User: The target is elongation factor 1-beta from Candidatus Bathyarchaeota archaeon, possibly just one domain of it. The two starting sequences, each numbered straight through from 1, are these.
Target: MKERLVMVQLKIFPENNEVNLEKLKRDITSVLPQTMNIKKIVEEDLAYGYKVLKAFITMPEETEGGTTKLEEIISSVSGVTQVDVELVWRYEF
Starting nanobody binder: QVQLVESGGGLVQAGGSLRLSCAASGFTISDYAMAWYRQAPGKEREWVAAIITVLDETKYADSVKGRFTISRDNAKNTVYLQMNSLKPEDTAVYYCYVTRYDDYWGQGTQVTVSA

Predicted starting complex, target first:
């Protein structure tokens, strides 16, 4: 059976501008199940030294709960105040 | 509004080369993945090559590996397909493709390879 993947583009909002972003990236990576793979995380300046993470994560299209499951997992990480899914697109050709 | 406009198709002899262009508007190609498909008469549309521009990764169908190269120019918001060592079986309409919220296709450009 062919694996069908989607790419989830999301923004991850740290609690404040004092959160260690490198540790936050590592913590996020460590909590994801094997079926959810981080392809890229970049830092984006939002305002006045506050940065958000823009993440690109693949997961099976048929993941139970869809992107809500991914949002819940990331939201549980200490230092994360908000997770927004911006786009979901097919990662197959 | 998302638009994809292909160009560069034409008639070429076997062994020749063509470069296809896909000019994109309504989105920034560097944030997504782009692909080329082709459809020969009487056949289903088939995937040819992809560039996952956000990751800077390329993928090719086995039938074109080593002969075709997909690339991009972010400043022109354009994706290219360089086709070398063309064969008659490469004759098809070539379509540019992006998936975002929905699938988007260009109008297609005809490539005809004569023996």
């Amino acid at each position: 059976m062919k694996e069908r993947l989607v790419m989830v583009q999301l923004k991850i909002f740290p609690e404040n501008n004092e959160v260690n972003l490198e540790k936050l990236k590592r913590d996020i990576t460590s909590v994801l199940p094997q079926t959810m793979n981080i392809k890229k995380i970049v830092e984006e300046d939002l305002a006045y030294g506050y940065k958000v993470l823009k993440a690109f994560i693949t997961m099976p299209e048929e993941t139970e709960g869809g992107t809500t499951k991914l949002e819940e997992i990331i939201s549980s990480v200490s230092g994360v105040t908000q997770v927004d899914v911006e786009l979901v697109w097919r990662y197959e050709f | 509004q998302v638009q994809l406009v292909e160009s560069g198709g034409g008639l070429v002899q076997a062994g020749g080369s063509l470069r296809l262009s896909c000019a994109a508007s309504g989105f920034t190609i560097s944030d997504y993945a782009m692909a080329w498909y082709r459809q020969a008469p009487g056949k289903e549309r088939e995937w040819v090559a992809a560039i996952i521009t956000v990751l800077d990764e390329t993928k090719y169908a086995d039938s074109v590996k080593g002969r075709f190269t997909i690339s991009r120019d972010n400043a022109k918001n354009t994706v290219y397909l360089q086709m070398n060592s063309l064969k008659p079986e490469d004759t098809a309409v070539y379509y540019c493709y992006v998936t975002r919220y929905d699938d988007y296709w260009g109008q297609g450009t005809q490539v005809t390879v004569s023996a």
Every structure and every binding effect we discuss is computed from structure-based predictions; none of it has been measured. The starting binder is the first reference. Suppose someone swapped in D103N. Would that be an upgrade for binding?

Advisor: No, more of a wash: predicted binding stays about level, and the starting binder remains the reference. D103 sits in CDR3, the third of the nanobody's variable loops. The model can't place the starting binder on the target with confidence, so there are no trustworthy old contacts to compare. In the candidate, N103 has no lasting contact with the target. Asparagine is close to aspartate in size but lacks its negative charge, and losing that charge probably matters little where the side chain touches nothing.

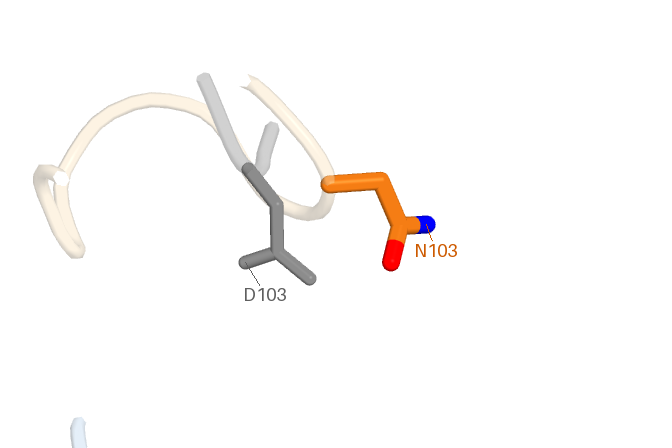
Close-up of D103N, with the old binder laid onto the new pose, the old side chain in gray and the new one in orange; any target residues would be blue, but none is close enough to be drawn. The close-ups each come from a single predicted structure, whose polar contacts are dashed; the discussion ignores those that don't recur across predictions.

User: I was wondering whether you might tell me if the R100S + Y101F change makes this binder a weaker binder of the target.

Advisor: Not weaker; stronger, in fact, by a plain margin in the predictions. The candidate becomes the new reference, carrying S100 and F101. Both positions are in CDR3. Again there is no reliable earlier pose to set beside it, but now F101 rests against the target's L87 and V88, while S100 makes only slight contact with W89. Phenylalanine is tyrosine without the hydroxyl, so it is the greasier ring, which probably suits two aliphatic neighbors. Arginine's positive charge also goes, and the two changes came together, so neither can claim the gain.

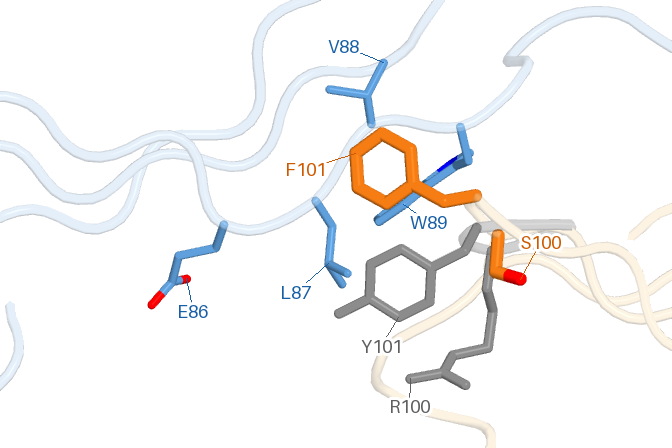
Close-up of R100S + Y101F, with target residues E86, L87, V88 and W89.

User: What's the effect of K59I + T99W on binding to the target?

Advisor: Negative, and by a large predicted margin; the reference stays as it was. K59, in CDR2, lies against the target's Y91, and T99, in CDR3, touches W89 and F93. With I59 and W99 in place, the model no longer finds a binding arrangement it trusts, so neither new side chain has contacts worth reading. Isoleucine gives up lysine's positive charge, and tryptophan is far bulkier than threonine. Either could be the trouble, and this pair can't say which.

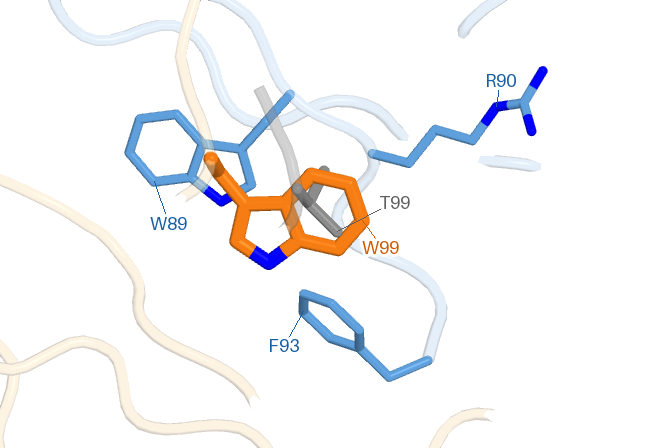
Close-up of T99W, with target residues W89, R90 and F93.

User: True or false: V54S + L55G would boost the binder's affinity for the target.

Advisor: False; predicted affinity goes down, and far down. The reference is unchanged. These CDR2 neighbors both work in it: V54 touches F56 and W89 and hydrogen-bonds to K40 through its own backbone, while L55 lies along K39 and K40. In the candidate, the predicted pose is too uncertain to show what S54 and G55 do. Serine is smaller and more polar than valine, and glycine has no side chain at all, so the likely cost is lost greasy surface. How it divides between the two positions is unknown.

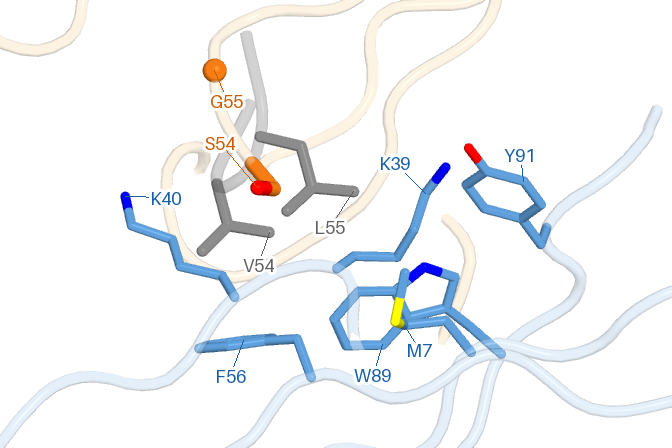
Close-up of V54S + L55G, laid onto the earlier design's pose, with target residues M7, K39, K40, F56, W89 and Y91.

User: Suppose someone swapped in A50L. Would that be an upgrade for binding?

Advisor: No, a downgrade: binding is predicted to be plainly worse, and the reference keeps A50. That alanine, in CDR2, sits against the target's F93. Once it becomes L50, the model loses confidence in how the two proteins meet. Leucine is greasy enough to suit a phenylalanine, so the likelier difficulty is its size, with the rest of the loop left as it is.

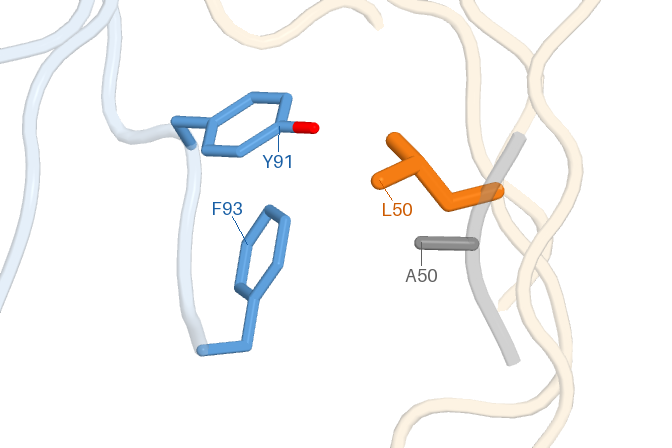
Close-up of A50L, with target residues Y91 and F93.

User: I was wondering whether you might tell me if the A50L + I52V change makes this binder a weaker binder of the target.

Advisor: Not weaker; much stronger, according to the predictions, so this candidate takes over as the reference with L50 and V52. L50 now meets F93, as A50 did. At 52, also in CDR2, isoleucine's contact with Y91 gives way to a light touch on W89 from valine. Elsewhere, the binder's E57 gains contact with Y91. A50L on its own did poorly, so the leucine seems to need its partner; valine is slightly smaller than isoleucine, which may leave it room. I52V alone is untested.

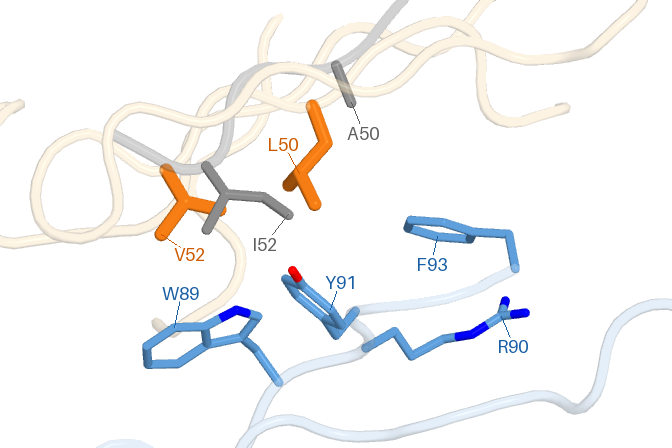
Close-up of A50L + I52V, with target residues W89, R90, Y91 and F93.

User: What's the effect of L55F + K59L on binding to the target?

Advisor: Negative, strongly so in the predictions, and the reference holds. Both residues are in CDR2. L55 lies against K40, while K59 touches Y91 and forms a salt bridge with E92, a pairing of opposite charges. The candidate has no dependable pose, so the fate of those contacts can't be read. Leucine at 59 has no charge to offer E92, which is a probable part of the loss, but the larger F55 arrived with it and may share the blame.

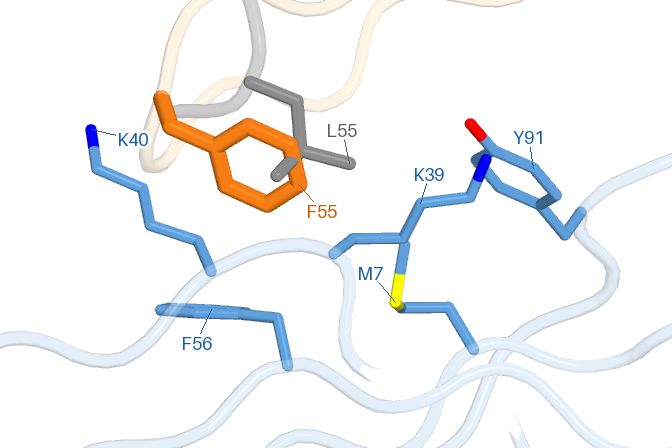
Close-up of L55F, with target residues M7, K39, K40, F56 and Y91.

User: True or false: Y32S + L55F would boost the binder's affinity for the target.

Advisor: False; affinity is predicted to fall a long way, and the reference doesn't change. Y32, in CDR1, rests on the target's L87, whereas S32 has no lasting contact. F55 does well on paper, touching M7, K40 and F56 where L55 had only K40. But the salt bridge between the binder's E57 and K39 disappears. Small, polar serine can't replace tyrosine's broad ring, so that loss probably outweighs what F55 gains, though the two changes were never separated.

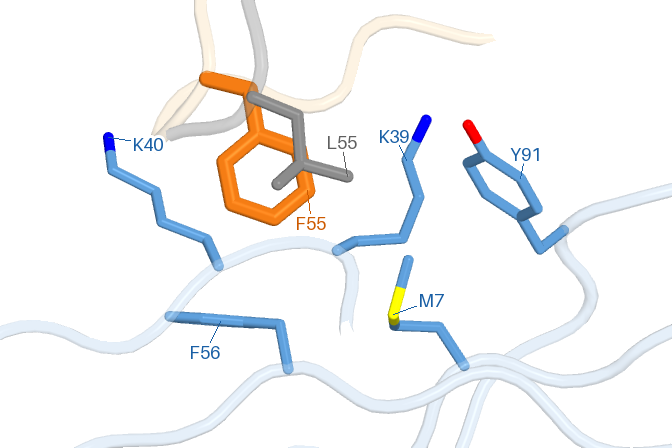
Close-up of L55F, with target residues M7, K39, K40, F56 and Y91.

User: Suppose someone swapped in Y32E + L55M. Would that be an upgrade for binding?

Advisor: No, a downgrade, and a large one by prediction. The reference keeps Y32 against L87 and L55 against K40. For the candidate, the model offers no pose firm enough to tell where E32 and M55 end up. Glutamate puts a negative charge where an aromatic ring met a greasy leucine, a poor match on polarity. Methionine is a milder swap for leucine, but the pair doesn't show whether it is harmless.

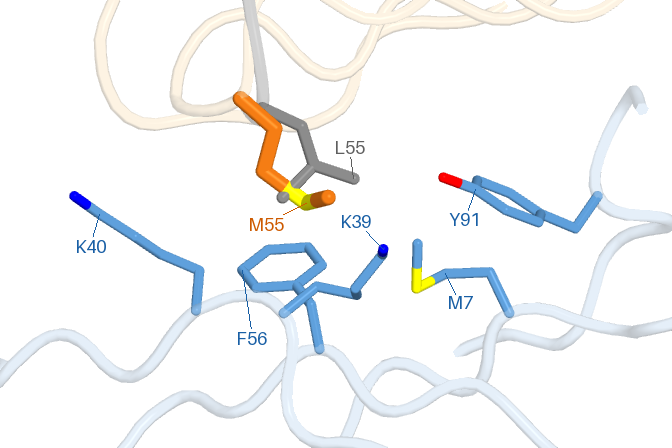
Close-up of L55M, with target residues M7, K39, K40, F56 and Y91.

User: I was wondering whether you might tell me if the T99M change makes this binder a weaker binder of the target.

Advisor: Not weaker; stronger, with a plain predicted gain, and M99 joins the reference. T99, in CDR3, touches only W89 in the reference before this change. M99 reaches W89, R90 and F93. Methionine is longer and greasier than threonine, which likely lets it cover more of this largely aromatic patch. As a single change, it earns the credit by itself.

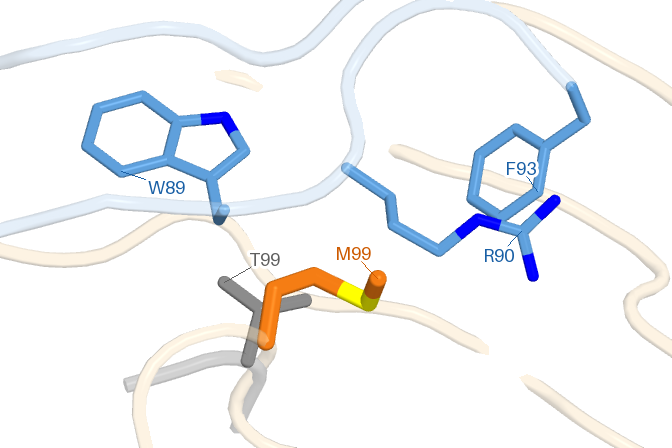
Close-up of T99M, with target residues W89, R90 and F93.

User: What's the effect of Y32R + A33G on binding to the target?

Advisor: Negative, with a large predicted drop; the reference stands. Both positions are in CDR1. R32 still lies against L87, as Y32 did, but G33 merely grazes W89, where A33 has fuller contact. Other contacts actually look better: the binder's D31 forms a salt bridge with K54, L50 meets F93, F101 touches V88, and the binder's K65 no longer sits near the like-charged K2. So the contacts don't account for the size of the fall. Losing the tyrosine ring and the alanine's small greasy surface may contribute, but that is a guess.

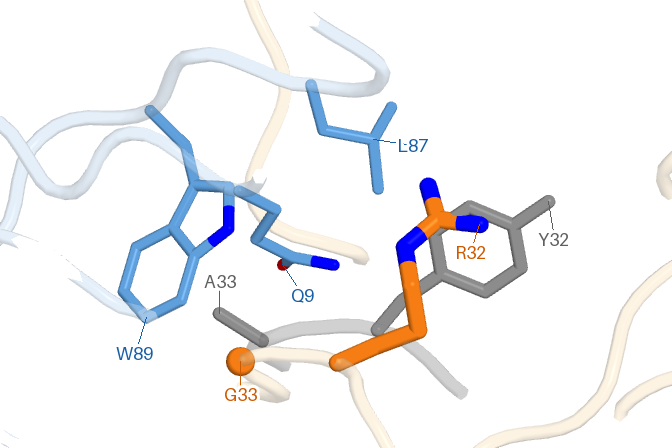
Close-up of Y32R + A33G, with target residues Q9, L87 and W89.

User: True or false: L50D + E57D would boost the binder's affinity for the target.

Advisor: False; predicted affinity goes down steeply, and the reference is kept. In CDR2, L50 has light contact with R90, Y91 and F93. E57 does more, with a salt bridge to K39 and both a hydrogen bond and side-chain contact with Y91. None of this can be traced in the candidate, whose pose is unreliable. Aspartate at 50 swaps a greasy side chain for a charged one beside two aromatics, while at 57 it keeps the charge on a shorter side chain. Either may hurt, and the pair leaves that open.

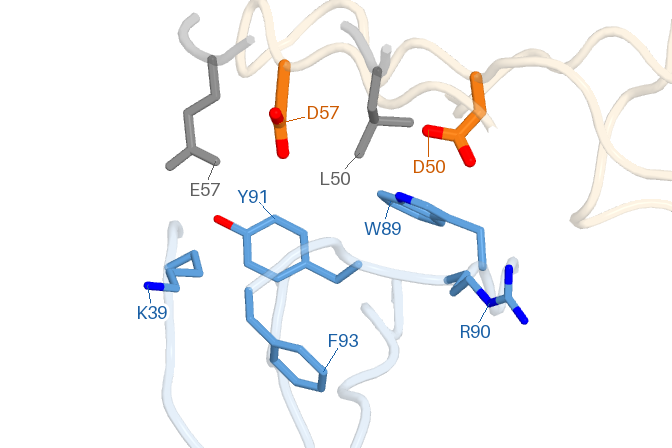
Close-up of L50D + E57D, with target residues K39, W89, R90, Y91 and F93.

User: Suppose someone swapped in D102N. Would that be an upgrade for binding?

Advisor: No, more of a wash; the predictions put the two about level, and the reference keeps D102. This CDR3 residue has no lasting contact with the target, either as aspartate or as asparagine. Removing its negative charge therefore probably has little to act on.

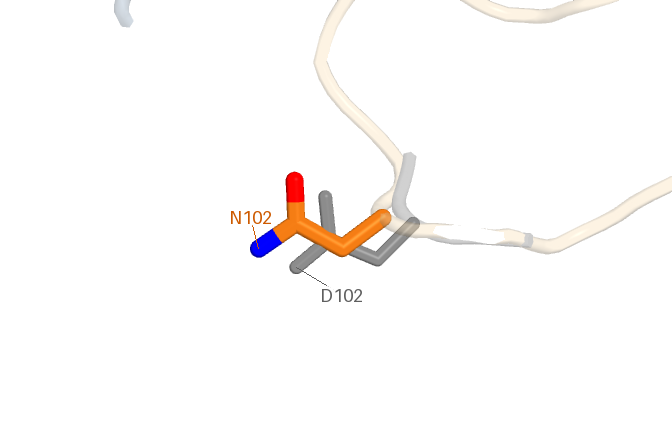
Close-up of D102N, with no target residue close enough to be drawn.

User: I was wondering whether you might tell me if the L50V change makes this binder a weaker binder of the target.

Advisor: Yes, a weaker binder, and by a wide margin in the predictions, so L50 stays in the reference. Its contacts with R90, Y91 and F93 are light, yet with V50 the model can't settle on a pose at all. Valine is just as greasy but smaller, so size is the probable issue. Light contacts alone wouldn't have foretold so large a drop.

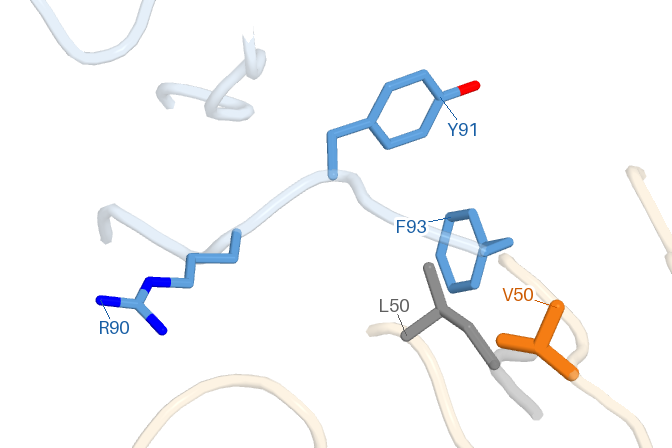
Close-up of L50V, with target residues R90, Y91 and F93.

User: What's the effect of L55V + M99S on binding to the target?

Advisor: Negative, again by a large predicted margin, with no change to the reference. V55 touches M7, K39, K40 and F56, more residues than L55, which meets K39 and K40. S99 keeps W89 and hydrogen-bonds to the backbone of R90, but it gives up M99's contact with F93. The binder's E57 loses its salt bridge with K39, and K59 loses both its hydrogen bond to the backbone of Y91 and its contact with that ring. New contacts appear too: L50 with F93, F101 with V88, and a D103 salt bridge with R90. Small, polar serine is probably a poor stand-in for methionine here, though V55 could share the blame.

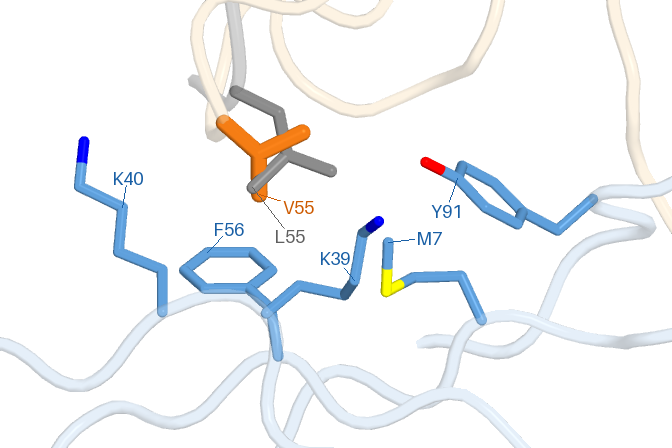
Close-up of L55V, with target residues M7, K39, K40, F56 and Y91.

User: True or false: Y32V + L50D would boost the binder's affinity for the target.

Advisor: False; affinity is predicted to drop sharply, and the reference remains. It has Y32 against L87 and L50 lightly touching R90, Y91 and F93. The candidate's pose is too doubtful to show either new side chain at work. Valine is greasy but lacks tyrosine's ring, and aspartate brings a charge to a spot beside aromatics. Both are plausible costs, and they can't be told apart here.

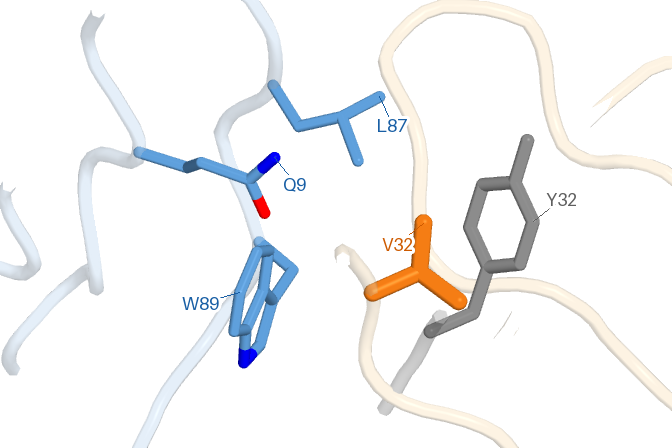
Close-up of Y32V, with target residues Q9, L87 and W89.

User: Suppose someone swapped in S100V. Would that be an upgrade for binding?

Advisor: No, a downgrade, and a large one in the predictions; the reference keeps S100. This CDR3 serine only skims L87, V88 and W89, and with V100 the model has no pose it trusts. The contacts don't explain so big a loss, since a greasy valine might have been expected to suit these neighbors. What can be said is that valine is bulkier than serine and has no hydroxyl, and one of those differences may matter.

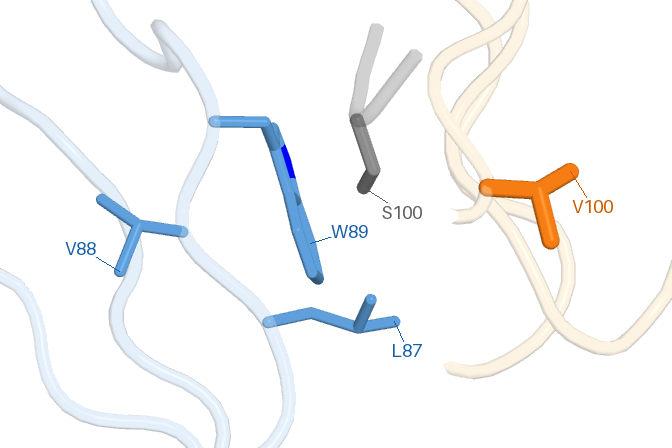
Close-up of S100V, laid onto the earlier design's pose, with target residues L87, V88 and W89.

User: I was wondering whether you might tell me if the V54F + L55F change makes this binder a weaker binder of the target.

Advisor: Yes, a weaker binder, by a plain predicted margin, and the reference is retained. Yet the contacts look as good or better. F54 keeps the backbone hydrogen bond to K40 and the contact with F56, and F55 adds M7 and F56 to L55's K39 and K40. The contacts therefore don't explain the result. Two bulky rings side by side in CDR2 may carry a cost that a contact list misses.

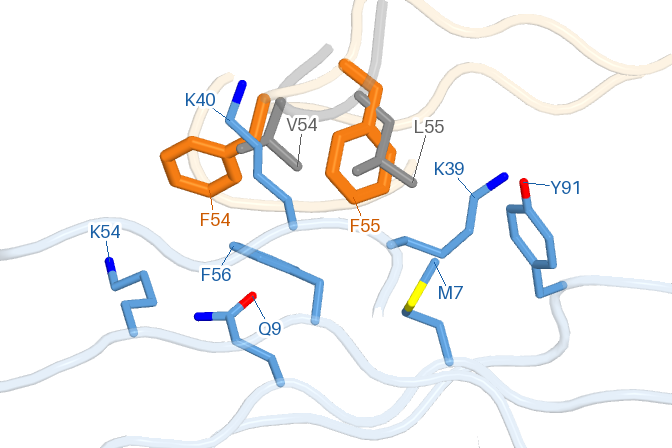
Close-up of V54F + L55F, with target residues M7, Q9, K39, K40, K54, F56 and Y91.

User: Which design comes out best overall, and what does it teach about this target?

Advisor: The best is the reference as it now stands: the starting binder with A50L, I52V, T99M, R100S and Y101F. It is predicted to bind far better than the start, and its modelled pose is a confident one.
Best design: QVQLVESGGGLVQAGGSLRLSCAASGFTISDYAMAWYRQAPGKEREWVALIVTVLDETKYADSVKGRFTISRDNAKNTVYLQMNSLKPEDTAVYYCYVMSFDDYWGQGTQVTVSA

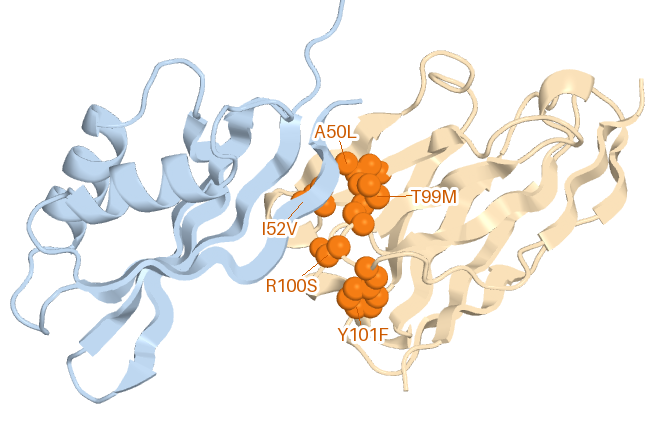
The whole final complex, with the target in pale blue, the binder in pale orange, and the side chains that differ from the start as orange spheres.

User: So what does this target want from a binder?

Advisor: The predictions favor a mostly greasy surface with a few well-placed charges. The target offers a strand running from L87 to E92, then F93, with K39, K40 and F56 nearby.

In CDR3, position 99 favors a long, greasy side chain: methionine improved on threonine by itself, while tryptophan and serine lost in pairs. Serine at 100 with phenylalanine at 101 is a good combination, and valine at 100 is one to avoid. Positions 102 and 103 tolerate loss of charge, though 103 was tested only in the starting binder.

In CDR2, position 50 favors leucine, provided valine is at 52. Valine at 50 is too little, and aspartate lost both times, each time with a partner change. At 55, leucine outlasted glycine, phenylalanine, methionine and valine, but never in a single-change test, and extra contacts there did not bring better predicted binding. Valine at 54 likewise beat serine and phenylalanine only in pairs.

Charges matter too. E57 faces K39 and K59 faces E92, and both also touch Y91, so keeping them is the safer course, although their replacements were tested only alongside other changes. In CDR1, tyrosine at 32 against L87 and alanine at 33 against W89 deserve the same caution: serine, glutamate, arginine and valine at 32 all lost, always with company.

Two contacts of the final design were never tested: framework W47 against F93, which looks useful, and K65 near the like-charged K2, which may be a small liability. Above all, the predictions warn against putting charge or bulk into the greasy center, and against judging a change by its number of contacts alone.